# Antibody Fv variants against a Bacillota acylphosphatase

Target, acylphosphatase from Bacillota: MIRKHIRFYGWVQGVGFRWRARHAADLVGAVGWVRNESDGSVSMEIQGTEEEIDRVILMIEQGSYVRIESMDVRTVPTEPDEHGFRIR

Starting Fv, with heavy (H:) and light (L:) chains each numbered sequentially: VH: QVQLVQSGAEVKKPGASVKVSCKAFGYNVLRTYMHWVRQAPGQGLEWVGWIIMRSGETNYAQKFQGRVTMTRDTSISTAYMELSRLRSDDTAVYYCARKKFTGEGLDIWGQGTMVTVSS VL: DIQMTQSPSSVSASVGDRVTIACRASESIERSLNWYQQRPGKAPQLLIYAASYLQSGVPSRFSGSGSGTDFTLTINSLQPEDFATYYCQQDYGLPLTFGGGTKLEIK

Computed backbone of the complex, before any changes:
Amino acid sequence: MIRKHIRFYGWVQGVGFRWRARHAADLVGAVGWVRNESDGSVSMEIQGTEEEIDRVILMIEQGSYVRIESMDVRTVPTEPDEHGFRIR
Amino acid sequence: QVQLVQSGAEVKKPGASVKVSCKAFGYNVLRTYMHWVRQAPGQGLEWVGWIIMRSGETNYAQKFQGRVTMTRDTSISTAYMELSRLRSDDTAVYYCARKKFTGEGLDIWGQGTMVTVSS
Amino acid sequence: DIQMTQSPSSVSASVGDRVTIACRASESIERSLNWYQQRPGKAPQLLIYAASYLQSGVPSRFSGSGSGTDFTLTINSLQPEDFATYYCQQDYGLPLTFGGGTKLEIK
């Protein structure tokens, strides 16, 4: 169980990114949140196994208008009492 | 089989340039960084910089700024590092190393390329 | 730049021993600390990422701990193949920086 803070850069806003992230996280049982940033990037915190987190990111990229050009990933402390995955 | 294969050893004179290649096998380079790390004989590891394989954006350690250029050709899954105005203290093994977008740490390393700078 | 200090610089140990290696950052790097093993004449190999997570294929006798500024690598029940040099490395900030290394020798 790991929690990652990820900043996504590229064509990531206005393309269904956050809806895809919530759907994917709910499907694999990952918890956390996703948010648009004022600079056009998307921030996400996601908690699950490494495999679950990788799968969420792959499912987000299945969106035909989503293009992730780079990611800034940090491991952060886990939140053991967090439930579900929220769009912020 | 995931691996990184680098070009062969080089001997250069002070003031010359060297360009080292790093070819990736067995994975999609577009969702990765390629880092370059060097190690002088008998010394520790020193980060040179990285390139984002998808965009070509780079970041260099300050001591190499103005002397290093990192490029890539994604059609052949290859990254390059060119170091100019060589001096004797640039003698080192130069490694390429992958970082996955989703990962932390440099998880696959090339075999290293020895660059010797001597008069 | 974030300075990484490893101790000891070398250690002698026997097969079967338990060894710990320390790494200290000059400022908090949270858990953004990786460990590498380098056997003589070979490229480094990633052992541990994010302070405590084992890379795939790494034996469970390796473990990492710590957060903030103080980190340790522990090797339980040393094997002959574990005699190598070990480096810590922070990826909290750029430039990436490595510790000076710890050489683990048989004795």

All structures and effects on binding reported here came from computation, and none was measured experimentally.

## Contacts along the target's Met71–Thr75 strand

The first candidate, L:A50W/L:Y92L, scored far below the starting design, which remained the reference, the best design so far and the basis for the next candidate. L:Ala50 in CDR-L2 had rested against target Thr75, and the backbone of L:Tyr92 in CDR-L3 had hydrogen-bonded to target Arg74. The mutant could not be placed reliably on the target. Tryptophan may have been too large for the space beside Thr75, although the two mutations were not separated.

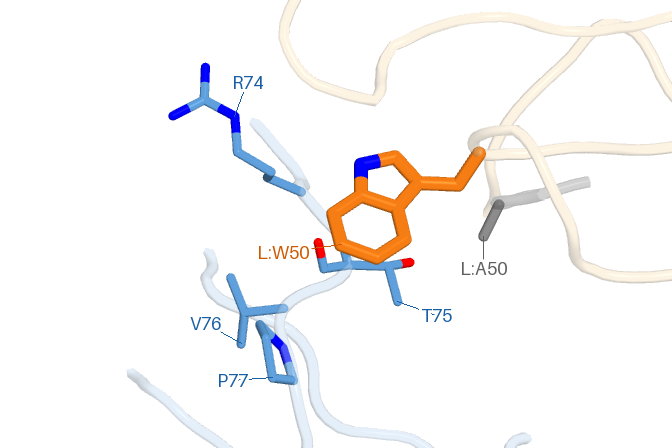
L:A50W near target Arg74, Thr75, Val76 and Pro77, with the old side chain in gray, the new one in orange and target residues in blue. Dashes in these pictures mark polar contacts in a single prediction; a bond that most other predictions lack is treated as absent in the text.

H:Y33L/H:E104I was predicted to be strongly deleterious and was dropped. In the reference, H:Tyr33 in CDR-H1 hydrogen-bonded to the backbone of target Met71. H:Glu104 in CDR-H3 lay against target Val73 and Arg74 and hydrogen-bonded to both the backbone and side chain of Thr75. No dependable complex emerged for the mutant. Leucine and isoleucine side chains cannot form hydrogen bonds, so the pair plausibly removed polar anchors at two points along the strand.

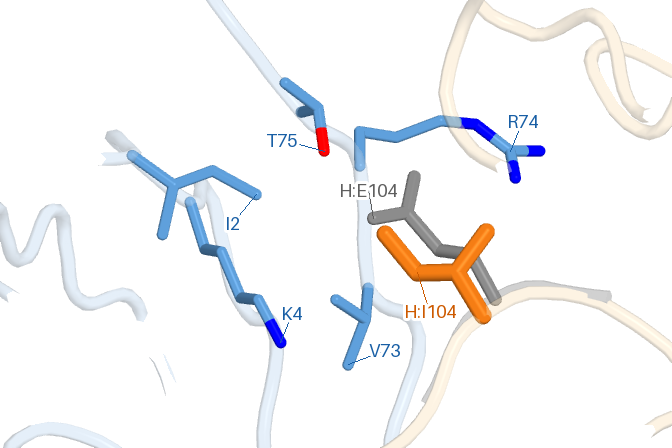
H:E104I, overlaid on the reference pose, with target Ile2, Lys4, Val73, Arg74 and Thr75.

The single mutation H:E104S ranked worse than the reference and was not kept. Its binding geometry was uncertain. Serine can form hydrogen bonds, but it is uncharged and probably too short to reproduce the way glutamate extended past target Val73 and Arg74 to reach Thr75.

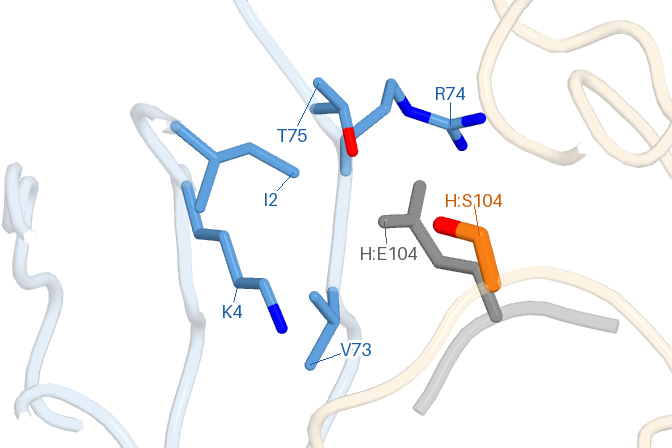
H:E104S with target Ile2, Lys4, Val73, Arg74 and Thr75.

L:D91N, in CDR-L3, was predicted to strengthen binding, and this candidate became the reference. L:Asp91 had made a backbone hydrogen bond to target Arg74, whereas the similarly sized but uncharged asparagine only grazed that residue. Elsewhere, H:Thr102 lost its packing against target Met71. These contact losses did not explain the improvement.

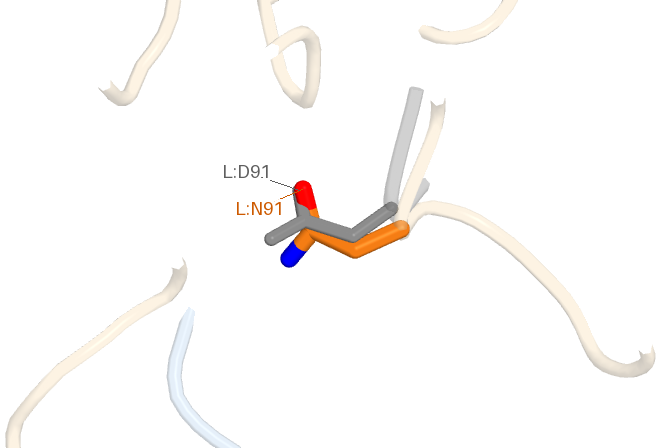
L:D91N, with no target residue close enough to be drawn.

## CDR-H3 and neighboring loops at the target's helix and sheet

With H:I52Y/H:T102E, the Fv was much less likely to bind, by the model, and the reference stood. H:Ile52 in CDR-H2 had made only marginal contact with target Glu69 and Ser70. H:Thr102 in CDR-H3 had hydrogen-bonded to target Asp54 and, through its backbone, to target Lys4. The mutant had no well-defined position on the target. A glutamate next to Asp54 could have been repelled, but the added bulk at H:52 may also have contributed.

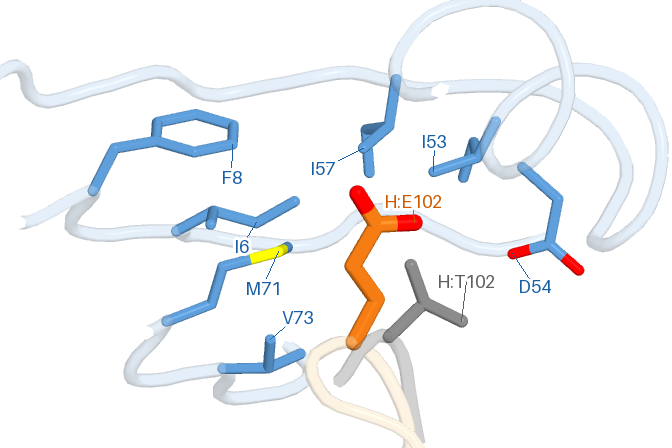
H:T102E, overlaid on the reference pose, among target residues including Ile53, Asp54, Ile57 and Met71.

L:Y53F, in CDR-L2, scored below the reference and was set aside. The tyrosine had packed against target Ile2 and Thr75, while phenylalanine retained only the Ile2 contact. The two side chains differ by a hydroxyl group, which in this background may have helped position the ring against both residues.

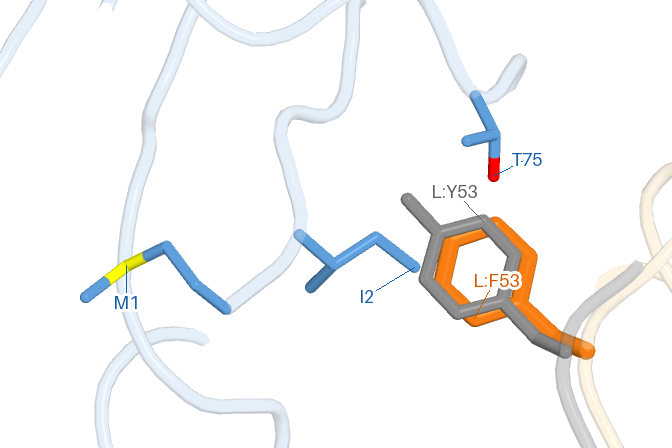
L:Y53F with target Met1, Ile2 and Thr75.

The CDR-H3 pair H:T102S/H:G103R was predicted to be beneficial, and both mutations were carried forward. H:Ser102 preserved the threonine's hydrogen bonds to target Lys4 and Asp54. H:Gly103 had scarcely reached target Val73, but the arginine packed against target Glu50 and formed salt bridges with Glu50 and Asp54.

These two acidic residues lie about one helical turn apart, an arrangement suited to a long side chain with a broad, positively charged tip. The new bridges probably outweighed the arginine's proximity to the like charge of target Lys4 and the loss of packing between H:Glu104 and target Val73. The serine's own contribution was not isolated.

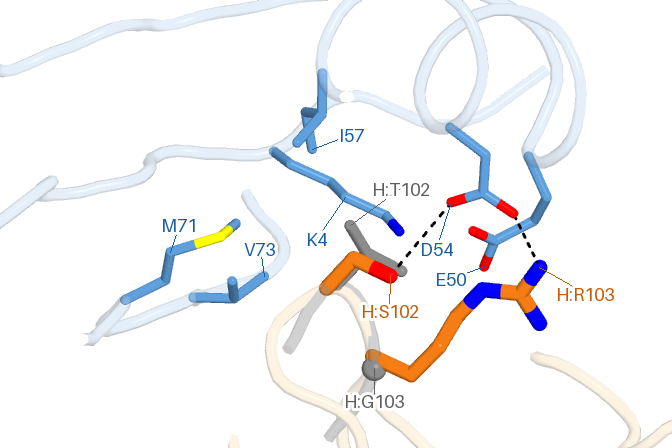
H:T102S/H:G103R with target Lys4, Glu50, Asp54, Ile57, Met71 and Val73.

H:F101H/L:Y53H ranked far worse than the new reference and was discarded. H:Phe101 in CDR-H3 had lain across target Glu69, Ser70 and Met71, and L:Tyr53 against target Ile2 and Thr75. The prediction did not settle on a reliable complex. Histidine is smaller than either residue and more polar, so it may have filled these packing sites poorly, though the loss could not be assigned to one position.

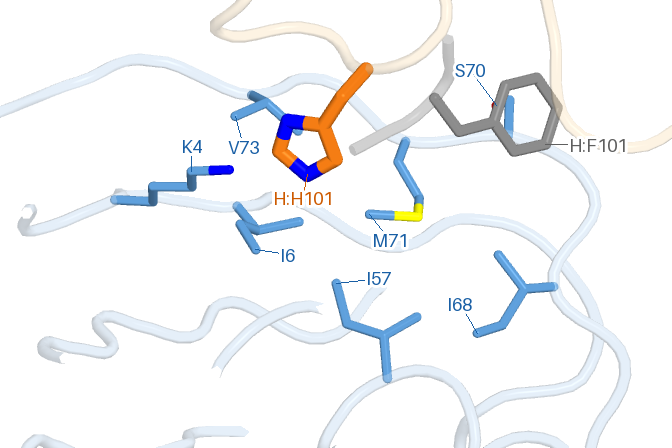
H:F101H, overlaid on the reference pose, among target residues including Ile57, Ile68, Ser70 and Met71.

The charge reversal H:E104K was predicted to weaken binding greatly, and glutamate was retained. H:Glu104 had packed against target Arg74 while hydrogen-bonding to Thr75. The lysine's contacts could not be determined with confidence, but its charged amine cannot accept hydrogen bonds as a carboxylate does, and Arg74 may also have repelled it.

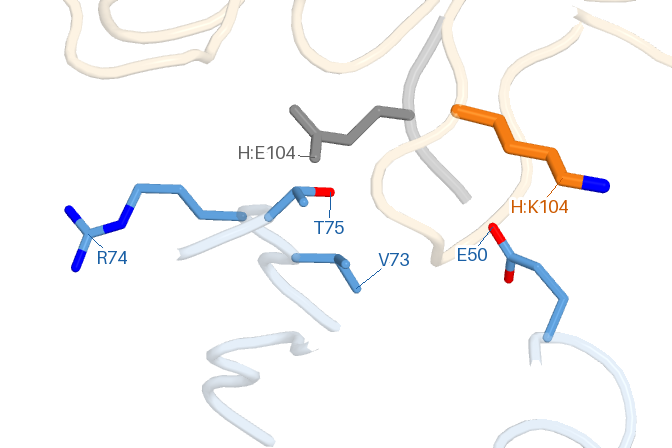
H:E104K, overlaid on the reference pose, with target Glu50, Val73, Arg74 and Thr75.

H:R103Q/L:S32R scored below the reference and was not adopted. Glutamine at H:103 gave up the salt bridges and only brushed target Lys4, Glu50 and Asp54. In CDR-L1, where L:Ser32 had hardly contacted target Arg74, the arginine packed against that residue, formed a salt bridge with target Asp72 and hydrogen-bonded to the backbone of target Val73. H:Arg54 also lost its packing against target Glu69. The added light-chain contacts apparently did not make up for the heavy-chain losses.

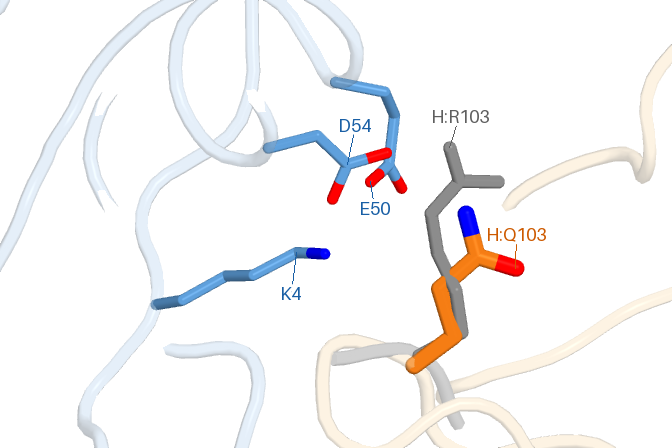
H:R103Q with target Lys4, Glu50 and Asp54.

## The target's Glu69–Pro77 segment and the light-chain loops

H:S55N/L:R31Y ranked better and replaced the reference. In CDR-H2, H:Ser55 had been at the limit of contact with target Glu69, and the longer asparagine formed a hydrogen bond to it. In CDR-L1, L:Arg31 had only skimmed target Thr75, whereas tyrosine packed against target Pro77, a common pairing of an aromatic ring with proline. L:Tyr92 also gained packing against target Arg74. Each mutation turned a marginal contact into a definite one, and either or both could have produced the gain.

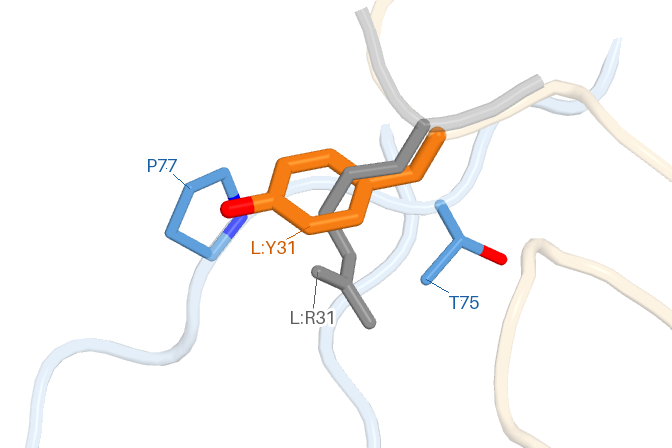
L:R31Y with target Thr75 and Pro77.

A large loss of binding was predicted for H:E104Q/L:A50N, so neither mutation was kept. The mutant gave no trustworthy arrangement with the target. Both original residues had contacted target Thr75, H:Glu104 through hydrogen bonds and L:Ala50 through packing. Glutamine retained glutamate's length but removed its charge near target Arg74, while asparagine put a larger, polar group in place of a methyl. Either could have been responsible.

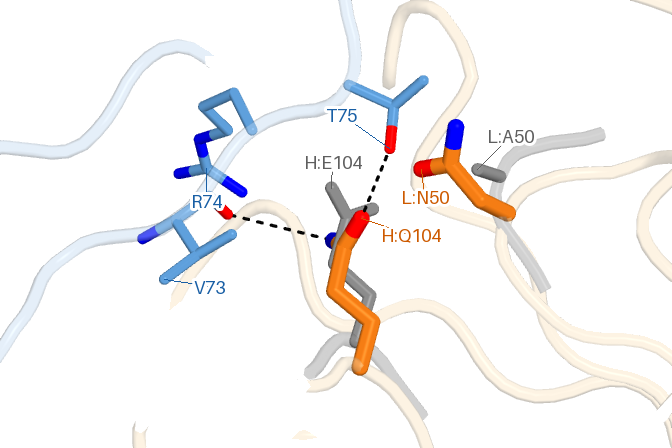
H:E104Q/L:A50N with target Val73, Arg74 and Thr75.

L:N91E was predicted to be neutral, and asparagine stayed in the reference. L:Asn91 had touched target Arg74 only lightly, and glutamate made no consistent target contact. Because an acidic residue was tolerated here, removal of negative charge alone seemed an unlikely explanation for the earlier gain from L:D91N.

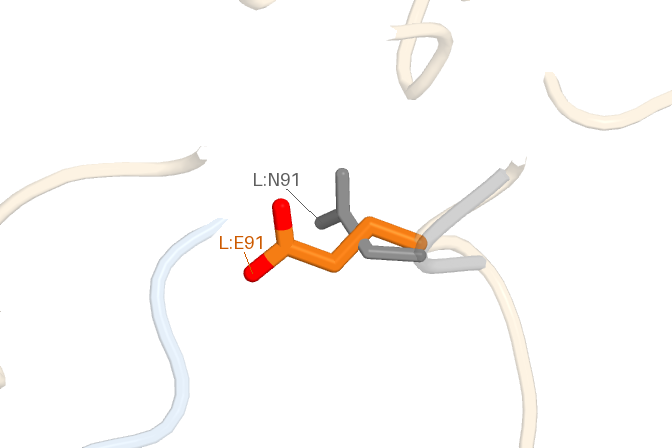
L:N91E, with no target residue near enough to be shown.

On its own, L:A50L scored far below the reference and was rejected. Alanine had fitted against target Thr75, whereas the leucine variant could not be positioned with confidence. All candidates with a larger residue at L:50 had now ranked far worse, and this one isolated the position, suggesting that there was little room beyond a methyl group.

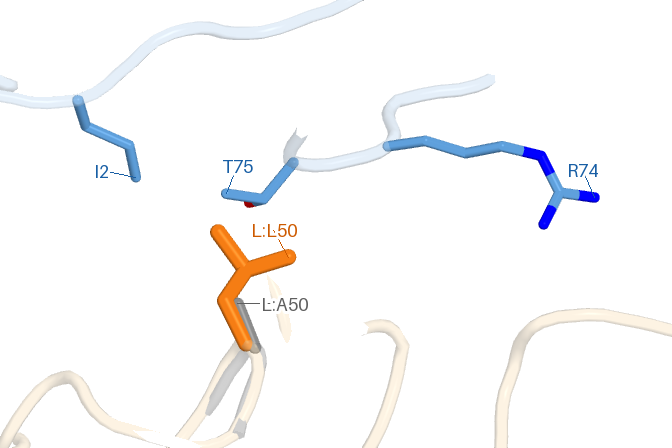
L:A50L, overlaid on the reference pose, with target Ile2, Arg74 and Thr75.

## The target's acidic helix and N-terminus

H:R31S/L:Y53F scored about level with the reference, which was left unchanged. H:Arg31 in CDR-H1 had formed a salt bridge with target Glu61, a residue that serine hardly reached. Phenylalanine at L:53 kept the packing against target Ile2 but lost the hydrogen bond that tyrosine now made to the backbone of target Met1. The bond between H:Ser102 and target Asp54 also disappeared.

The contacts did not explain why these losses carried no clear predicted cost. L:Y53F had ranked worse on its own earlier, so its effect may have depended on the background or been offset by H:R31S.

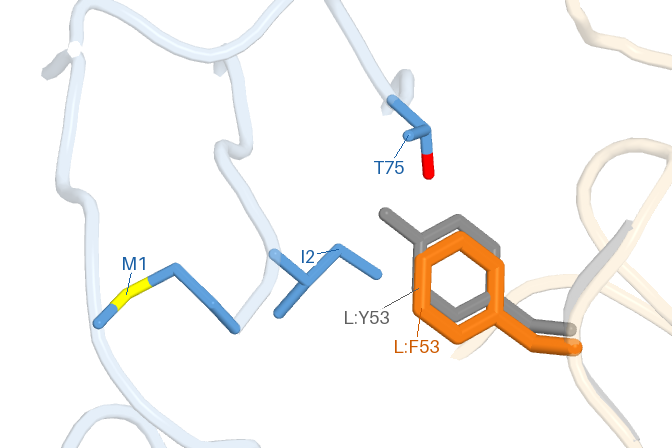
L:Y53F beside target Met1, Ile2 and Thr75.

By the model, H:R31V/H:I52L was less likely to bind than the reference, and it was not carried forward. Valine left only a glancing contact with target Glu61 in place of the salt bridge. Leucine packed against target Ser70, where H:Ile52 had only lightly touched Glu69 and Ser70. Since the preceding candidate had lost the same bridge without a clear penalty, the cause may have been the nonpolar valine beside Glu61 or the altered branching at H:52.

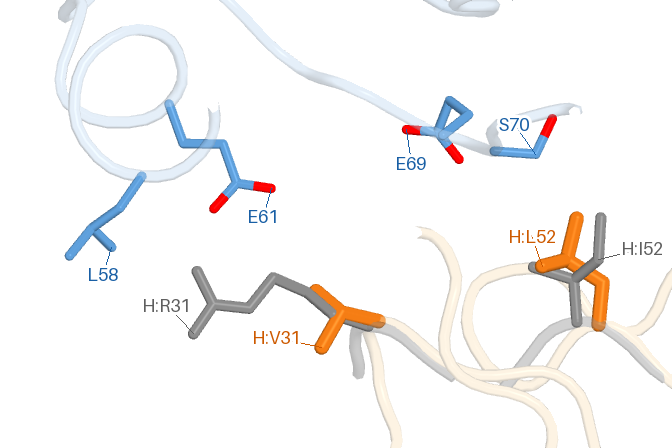
H:R31V/H:I52L with target Leu58, Glu61, Glu69 and Ser70.

H:R103D was predicted to be deleterious, and arginine was retained. The mutation removed the packing against target Glu50 and the salt bridges to Glu50 and Asp54, placing a negative charge near both. As a single mutation, it supported the inference that H:103 benefited from a positive charge facing the helix, despite nearby target Lys4.

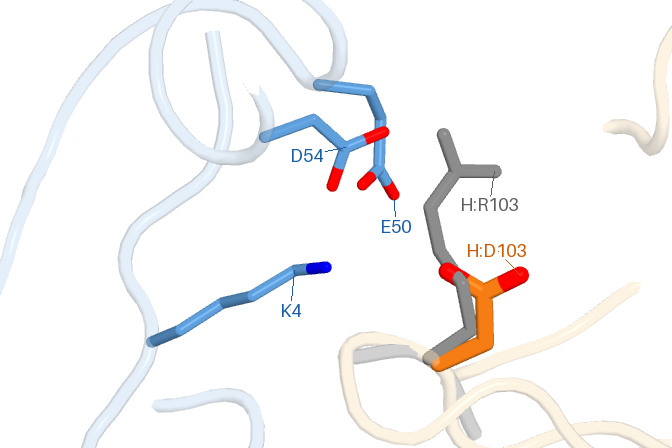
H:R103D with target Lys4, Glu50 and Asp54.

## The interface as a whole

The best design overall combined H:S55N/H:T102S/H:G103R with L:R31Y/L:D91N. It ranked far better than the starting design, and its interface was predicted with confidence.

Final sequence: VH: QVQLVQSGAEVKKPGASVKVSCKAFGYNVLRTYMHWVRQAPGQGLEWVGWIIMRNGETNYAQKFQGRVTMTRDTSISTAYMELSRLRSDDTAVYYCARKKFSREGLDIWGQGTMVTVSS VL: DIQMTQSPSSVSASVGDRVTIACRASESIEYSLNWYQQRPGKAPQLLIYAASYLQSGVPSRFSGSGSGTDFTLTINSLQPEDFATYYCQQNYGLPLTFGGGTKLEIK

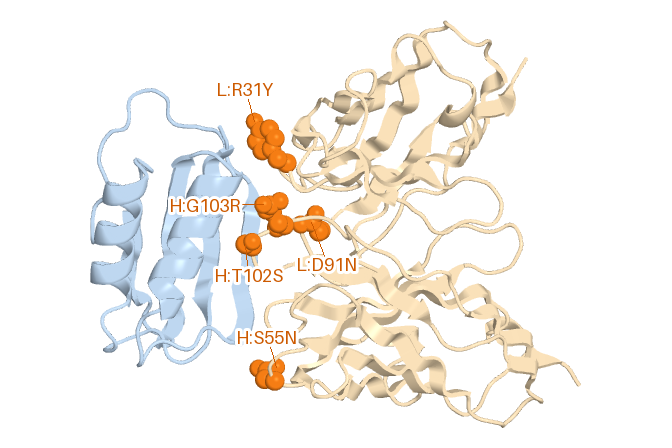
The whole final complex, with the target in pale blue, the Fv in pale orange and side chains that differ from the start as orange spheres.

The predictions favored an interface centered on CDR-H3. Its preferred residues were phenylalanine at H:101 against target Glu69–Met71, a small hydroxyl-bearing residue at H:102 beside target Lys4 and Asp54, arginine at H:103 bridging target Glu50 and Asp54, and glutamate at H:104 bonding to target Thr75.

Around this loop, they favored alanine at L:50 against target Thr75. The best design also had tyrosines at H:33, L:49, L:53 and L:92, contacting target Met71, Glu50, Ile2 and Arg74, respectively, although only L:53 was varied alone. H:Asn55 at target Glu69 and L:Tyr31 at target Pro77 were favored as a pair. L:91 accepted asparagine or glutamate, and the evidence for needing arginine at H:31 was mixed.

The clearest changes to avoid, by these predictions, were added bulk at L:50, a short or positive side chain at H:104, and an acidic one at H:103. Glutamate at H:102 and histidines at H:101 and L:53 were also disfavored, but only on the evidence of paired mutations.